Researcher: The target is UPF0122 protein HMPREF1983_00499, from Gemella.

Target sequence: MEIEKIIQITQLYDFYSELLSEKQKQYLNDYFFYDLSLTEISENYSISKQAVSNNIKRTVAELEQFEEKLNLIKLNNERLFLLNEIKKITDNRDILDYIYQLEKLEN

Starting minibinder: PTKEELIAIARRGIEDAKHANEYVKRIVELMPEDDPYRIAFKAAYDFLEARDAERERTQKVYKKVLRALIKQLQQ

Modelled complex:
């Protein structure tokens, strides 16, 4: 359960972080990727712990809403699944080369 | 493997953070195939290894996964 949430947030950030403000990226990176506590972040930026917490919660909700509306993660998973299925049924080197190129077209 | 053995591996991975991915892999390999947490940790490993992102940031996510395991095992 907690592991799935860690991966979910990582995927959301990978796909949608460019839609976030710099402040949103800073707080989420500090808290989630660099293991800073809410207290440490609040001290680093001289704002209340509650303000940091509220910003992070809002940022995660915005990322979830982006995926709900745009489905980029869902579509990427479906693309990779189908490419992997094709790899299982062919030994053709030219086809496999195209598949490997398609896998590199992540967004 | 006992809970204490898995916790010890996870703690070493947190300390050796540049190679945290190797410790997650080792834990997954030790878990029984029918363990529901094995499915989650293997999915996390597969996702993070396929990820095209900065190595340092990815290892920090692996550290978070290892800490989550310890917390779950100590319940």
């Amino acid at each position: 359960m907690e592991i799935e949430k860690i991966i979910q947030i990582t995927q959301l950030y990978d796909f949608y972080s460019e839609l976030l403000s710099e402040k949103q990226k800073q707080y989420l990176n500090d808290y989630f990727f660099y293991d800073l506590s809410l207290t440490e972040i609040s001290e680093n930026y001289s704002i209340s712990k509650q303000a940091v917490s509220n910003n992070i919660k809002r940022t995660v909700a915005e990322l979830e809403q982006f995926e709900e509306k745009l489905n980029l993660i869902k579509l990427n998973n479906e693309r990779l699944f189908l490419l992997n299925e094709i790899k299982k049924i062919t030994d053709n080197r030219d086809i496999l080369d195209y598949i490997y190129q398609l896998e590199k077209l992540e967004n | 493997p006992t809970k204490e053995e898995l916790i010890a591996i996870a703690r070493r991975g947190i300390e050796d953070a540049k190679h945290a991915n190797e410790y997650v892999k080792r834990i997954v390999e030790l878990m029984p195939e029918d363990d529901p947490y094995r499915i989650a940790f293997k999915a996390a490993y597969d996702f993070l290894e396929a990820r095209d992102a900065e190595r340092e940031r990815t290892q920090k996510v692996y550290k978070k996964v290892l800490r989550a395991l310890i917390k779950q095992l100590q319940q």

Modeller: Every structure and change in binding here is predicted, not measured.

Researcher: Binder Ala40, in helix 3, only grazes target Ile3. What does A40K do?

Modeller: The mutant is less likely to bind, by the model, so the starting design remains the incumbent. It has no reliable placement on the target, leaving no contacts to explain the result.

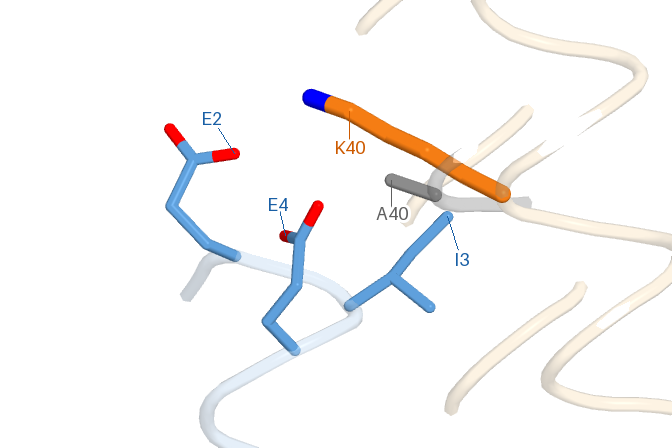
A40K near target Glu2, Ile3 and Glu4, with the old side chain gray, the new one orange and target residues blue. Dashes in these pictures mark polar contacts in a single prediction; a bond that most other predictions lack is treated as absent in the text.

Researcher: In helix 4, binder Lys60 lies against target Phe33 and Tyr34. What about K60G?

Modeller: The modelled interaction gets much stronger, and this mutant becomes the incumbent. Gly60 forms a hydrogen bond with target Phe33, backbone to backbone, while binder Lys64 gains contact with target Tyr31. Removing the side chain probably lets the helix settle closer.

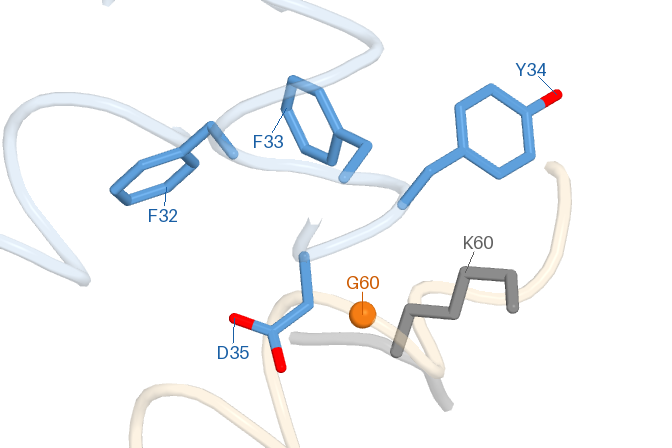
K60G beside target Phe32, Phe33, Tyr34 and Asp35.

Researcher: Arg51, in a binder loop, touches target Thr10 and Asp14, forming a salt bridge with the latter. How does R51K fare?

Modeller: By the model, binding is far less likely. Lysine keeps the salt bridge but loses the packing against both residues. Charge alone seems insufficient, and arginine's longer reach and flat tip may fit better.

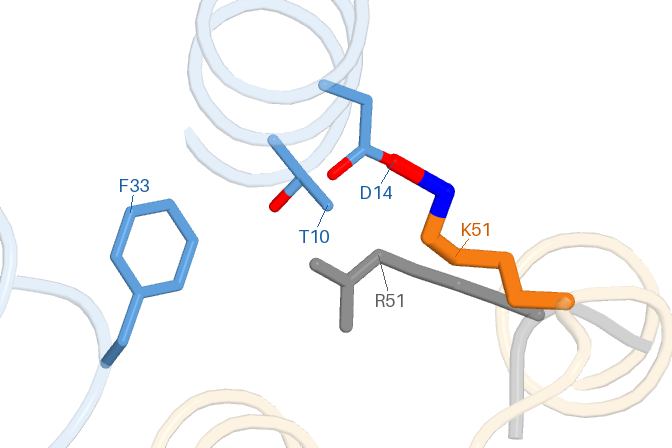
R51K with target Thr10, Asp14 and Phe33.

Researcher: And G60M, at the glycine that hydrogen-bonds to the backbone of target Phe33?

Modeller: The modelled interaction gets much weaker, so glycine stays. The prediction gives no dependable arrangement, but a long side chain could plausibly obstruct the close approach that glycine permits.

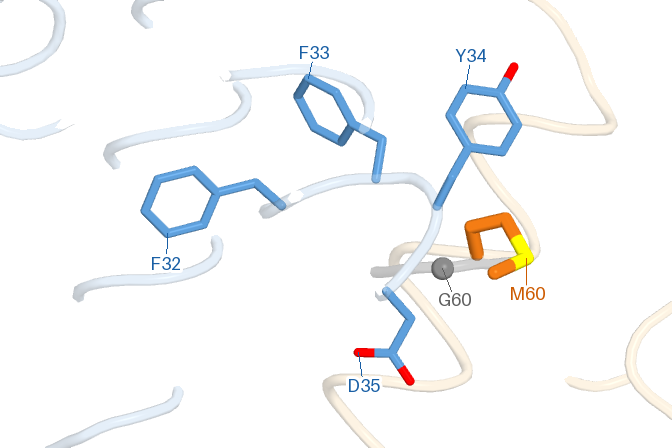
G60M near target Phe32, Phe33, Tyr34 and Asp35.

Researcher: Binder Phe41 rests on target Ile3, and binder Lys63 touches target Asp35 and pairs with its charge. What comes of F41L/K63R?

Modeller: This mutant is more likely to bind, by the model, and both substitutions carry forward. In helix 4, Arg63 keeps those Asp35 contacts and adds a hydrogen bond to the backbone of target Tyr34. In helix 3, Leu41 only brushes Ile3, and binder Arg51 also loses target Thr10. The added bond may help, but neither substitution is tested alone.

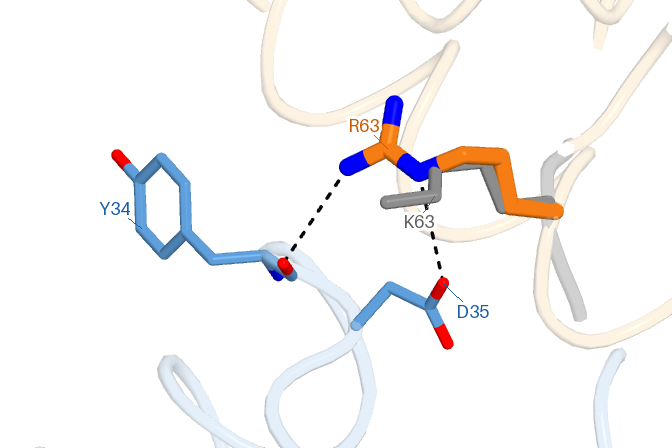
K63R beside target Tyr34 and Asp35.

Researcher: Binder Gly60 now just skims target Phe32, Phe33 and Asp35. What happens with G60K?

Modeller: Binding becomes far less likely, by the model. Lysine again meets target Phe33 and Tyr34, but binder Glu56, Arg63 and Lys64 lose their packing against target Tyr34, Asp35 and Tyr31, respectively. Since methionine also fares badly, glycine's advantage is probably the room it leaves.

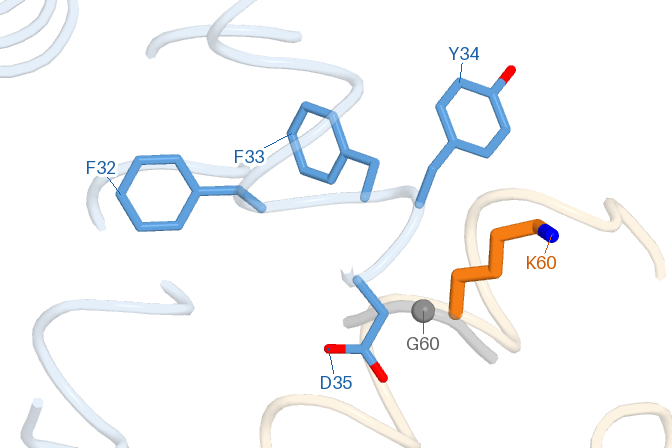
G60K with target Phe32, Phe33, Tyr34 and Asp35.

Researcher: Binder Leu48 sits against target Ile7, while Glu54, in a binder loop, has no lasting partner. What about L48I/E54Q?

Modeller: The modelled interaction is essentially unchanged, and the incumbent stays. Ile48 still covers Ile7, as suits a similar hydrophobic side chain, and Gln54 hardly reaches target Asn107. Binder Arg51 gains packing against target Thr10, Asp14 and Phe33, while binder Glu56 and Arg57 lose theirs on the target's aromatic patch. These shifts may cancel.

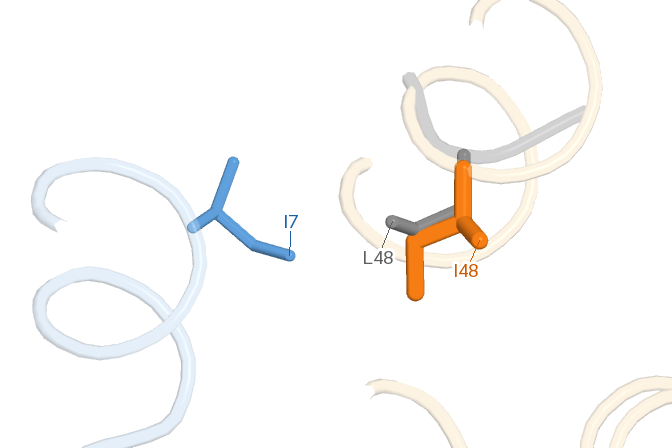
L48I beside target Ile7.

Researcher: In helix 3, binder Phe47 spans target Ile7, Thr10 and Gln11, and neighbouring Leu48 shares Ile7. How does F47G/L48Y compare?

Modeller: It is much less likely to bind, by the model. Gly47 holds no stable contact, while Tyr48 hydrogen-bonds to target Thr10. New contacts elsewhere, including a salt bridge from binder Arg57 to target Asp14, do not compensate. Uncovering hydrophobic Ile7 is a likely cost, though either substitution could be responsible.

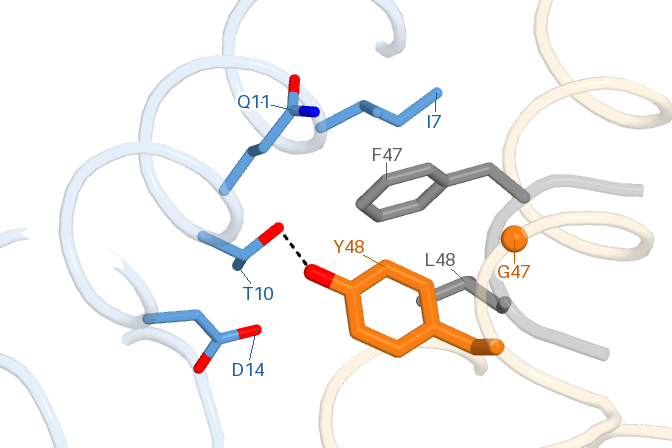
F47G/L48Y with target Ile7, Thr10, Gln11 and Asp14.

Researcher: Binder Val65, in helix 4, nestles against target Ile3. What does V65G give?

Modeller: A much weaker modelled interaction, with no trustworthy bound structure. Glycine presumably removes the hydrophobic contact and may also loosen the helix.

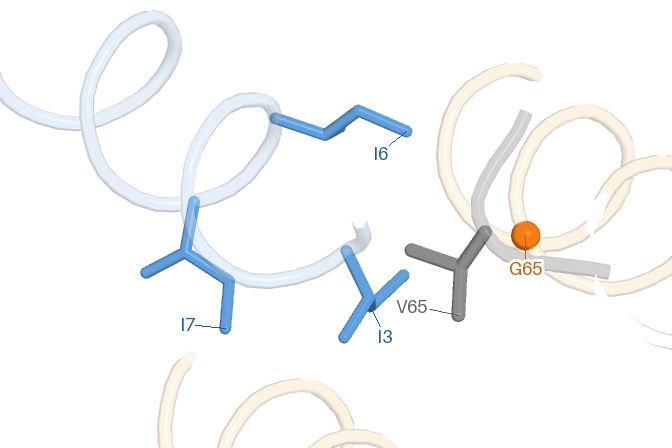
V65G near target Ile3, Ile6 and Ile7.

Researcher: And V65Y, at that same contact with target Ile3?

Modeller: The model makes binding far less likely. Tyrosine lies against target Ile6 and Ile7 instead, while binder Leu48 loses target Ile7 and binder Glu56 loses target Tyr34. The ring appears too large for the space valine fills.

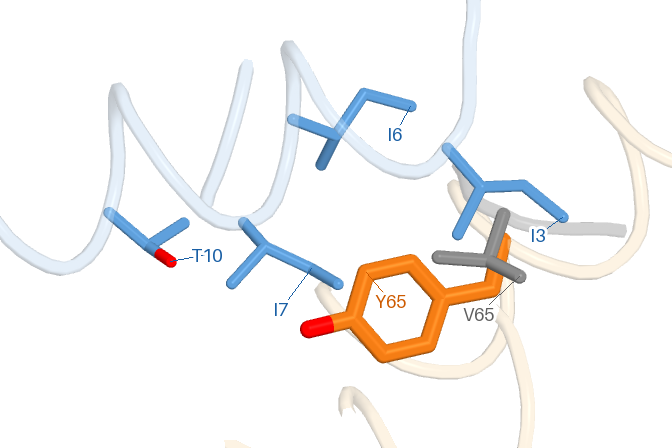
V65Y with target Ile3, Ile6, Ile7 and Thr10.

Researcher: In the incumbent, Ala40 touches target Glu4, and Arg51 makes its salt bridge with target Asp14. What follows from A40E/R51V?

Modeller: The modelled interaction weakens sharply. Glu40 contacts target Ile3 and Glu4 and hydrogen-bonds to the latter's backbone, but brings negative charge near target Glu2 and Glu4. Val51 scarcely reaches Asp14, and binder Glu56 and Arg57 slip off target Tyr34. Repulsion and the missing salt bridge probably both matter, in unknown proportions.

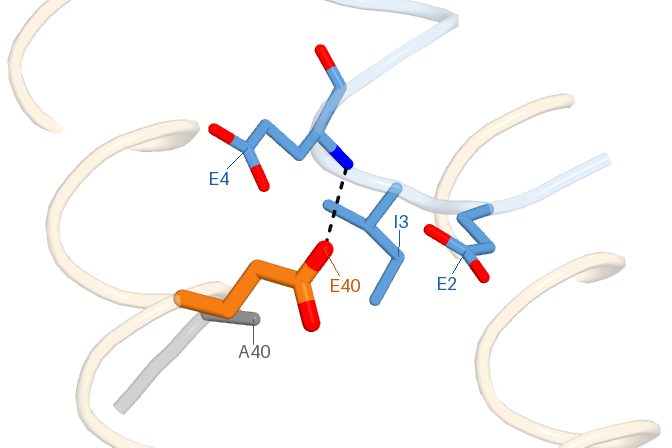
A40E beside target Glu2, Ile3 and Glu4.

Researcher: Binder Arg57, in helix 4, hydrogen-bonds to target Asn29 and leans on target Phe33 and Tyr34. What about R57H?

Modeller: The modelled interaction gets stronger, making this mutant the incumbent. Histidine keeps those contacts and adds target Tyr13, while binder Arg51 regains target Thr10. A compact ring that can hydrogen-bond seems well suited to these aromatic surroundings.

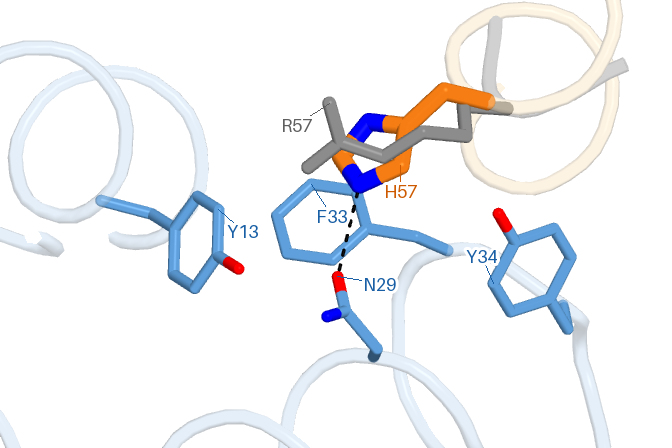
R57H among target Tyr13, Asn29, Phe33 and Tyr34.

Researcher: Also in helix 4, binder Glu56 touches target Tyr34, and binder Arg67 lies against target Asp35 in a salt bridge. How does E56W/R67H do?

Modeller: By the model, it is less likely to bind. Trp56 meets target Tyr13 and Asp14 instead of Tyr34, and His67 offers Asp35 only a hydrogen bond. Histidine is mostly uncharged, so the lost salt bridge may be the cost, but the tryptophan could also contribute.

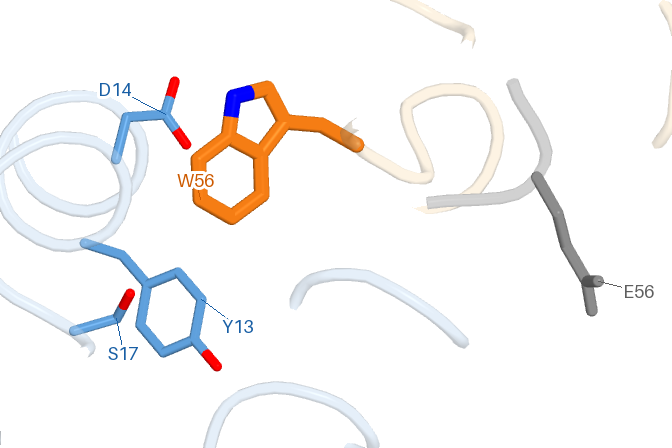
E56W near target Tyr13, Asp14 and Ser17, with the old binder laid onto the new pose.

Researcher: Binder Ala44, in helix 3, contacts target Ile7, and binder Arg67 still pairs with target Asp35. What is the result of A44L/R67Q?

Modeller: The modelled interaction becomes far weaker. No reliable complex emerges, so contacts cannot say why. Leucine might crowd Ile7, and neutral glutamine cannot form a salt bridge, but their effects are not separated.

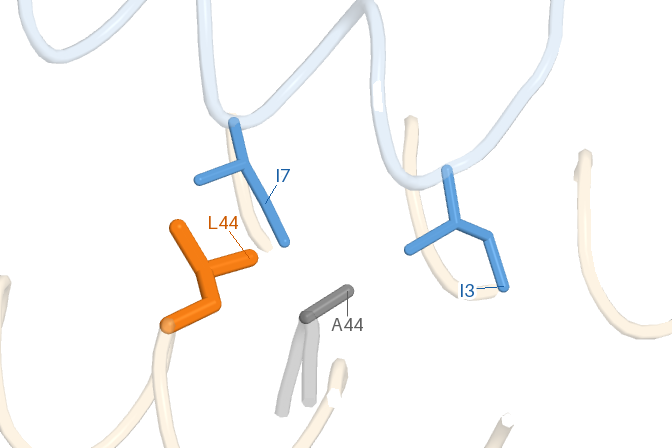
A44L near target Ile3 and Ile7.

Researcher: Binder Arg63 also sits against target Asp35 and forms a salt bridge with it. What does R63E do?

Modeller: That mutant is much less likely to bind, by the model. Glu63 has no persistent contact with the target. Reversing the charge probably turns attraction to Asp35 into repulsion.

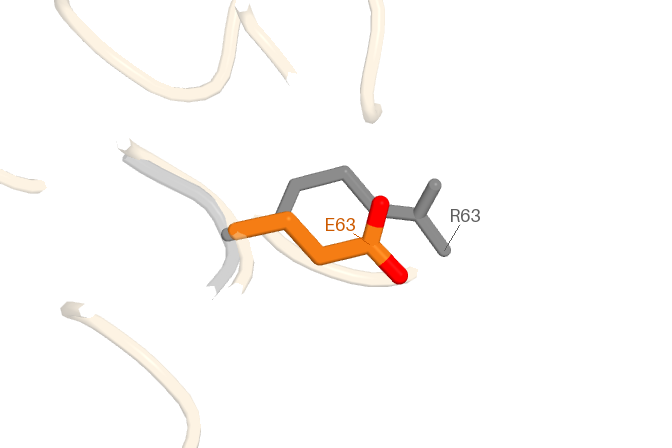
R63E, with the old binder laid onto the new pose and no target residue close enough to draw.

Researcher: What about V65W, replacing the binder valine that touches target Ile3?

Modeller: The modelled interaction gets much weaker. Tryptophan reaches target Ile7 and Thr10 instead. Binder Phe47 loses both and moves to target Phe15, and binder Leu48 loses Ile7 too. New contacts from binder Val61 to the backbone of target Phe33, and from binder Ala68 to target Ile3, do not make up for it. Like tyrosine, tryptophan seems to displace its neighbours, whereas glycine probably fills too little space.

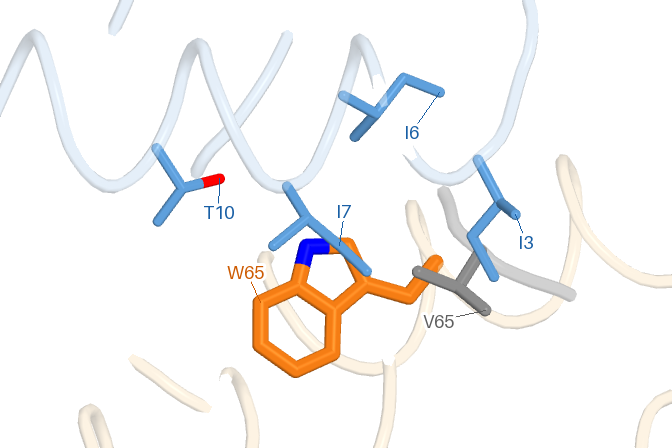
V65W with target Ile3, Ile6, Ile7 and Thr10.

Researcher: Which design ranks highest overall?

Modeller: The one carrying F41L/R57H/K60G/K63R, which by the model is far more likely to bind than the start and has a confidently predicted interface.

Final sequence: PTKEELIAIARRGIEDAKHANEYVKRIVELMPEDDPYRIALKAAYDFLEARDAEREHTQGVYRKVLRALIKQLQQ

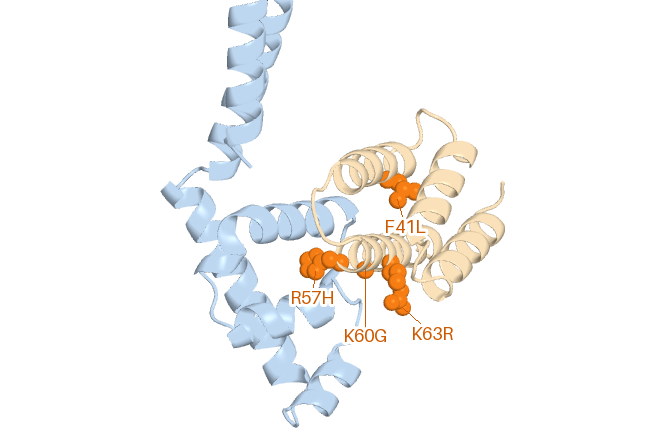
The final complex, with the target pale blue, the binder pale orange and side chains that differ from the start as orange spheres.

Researcher: What does this target want from a binder?

Modeller: The predictions favor closely fitted hydrophobic side chains over target Ile3 and Ile7. Binder Ala44, Phe47 and Leu48 cover Ile7, with isoleucine apparently tolerated at 48, while binder Val65 and Leu69 cover Ile3. Around target Phe33 and Tyr34, they favor glycine at binder position 60 and histidine at 57, the improvements that single substitutions isolate, with binder Val61 also resting on Phe33.

The target's acidic residues are best met by positive charge: binder Arg51 for Asp14, and binder Arg63, Lys64 and Arg67 for Asp35. On the binder, the predictions argue against long side chains at 60, glycine or large rings at 65, lysine at 40 or 51, and glutamate at 63. Enlarging Ala44, stripping Phe47 or neutralizing Arg67 also looks unfavorable, though that evidence comes only from paired substitutions.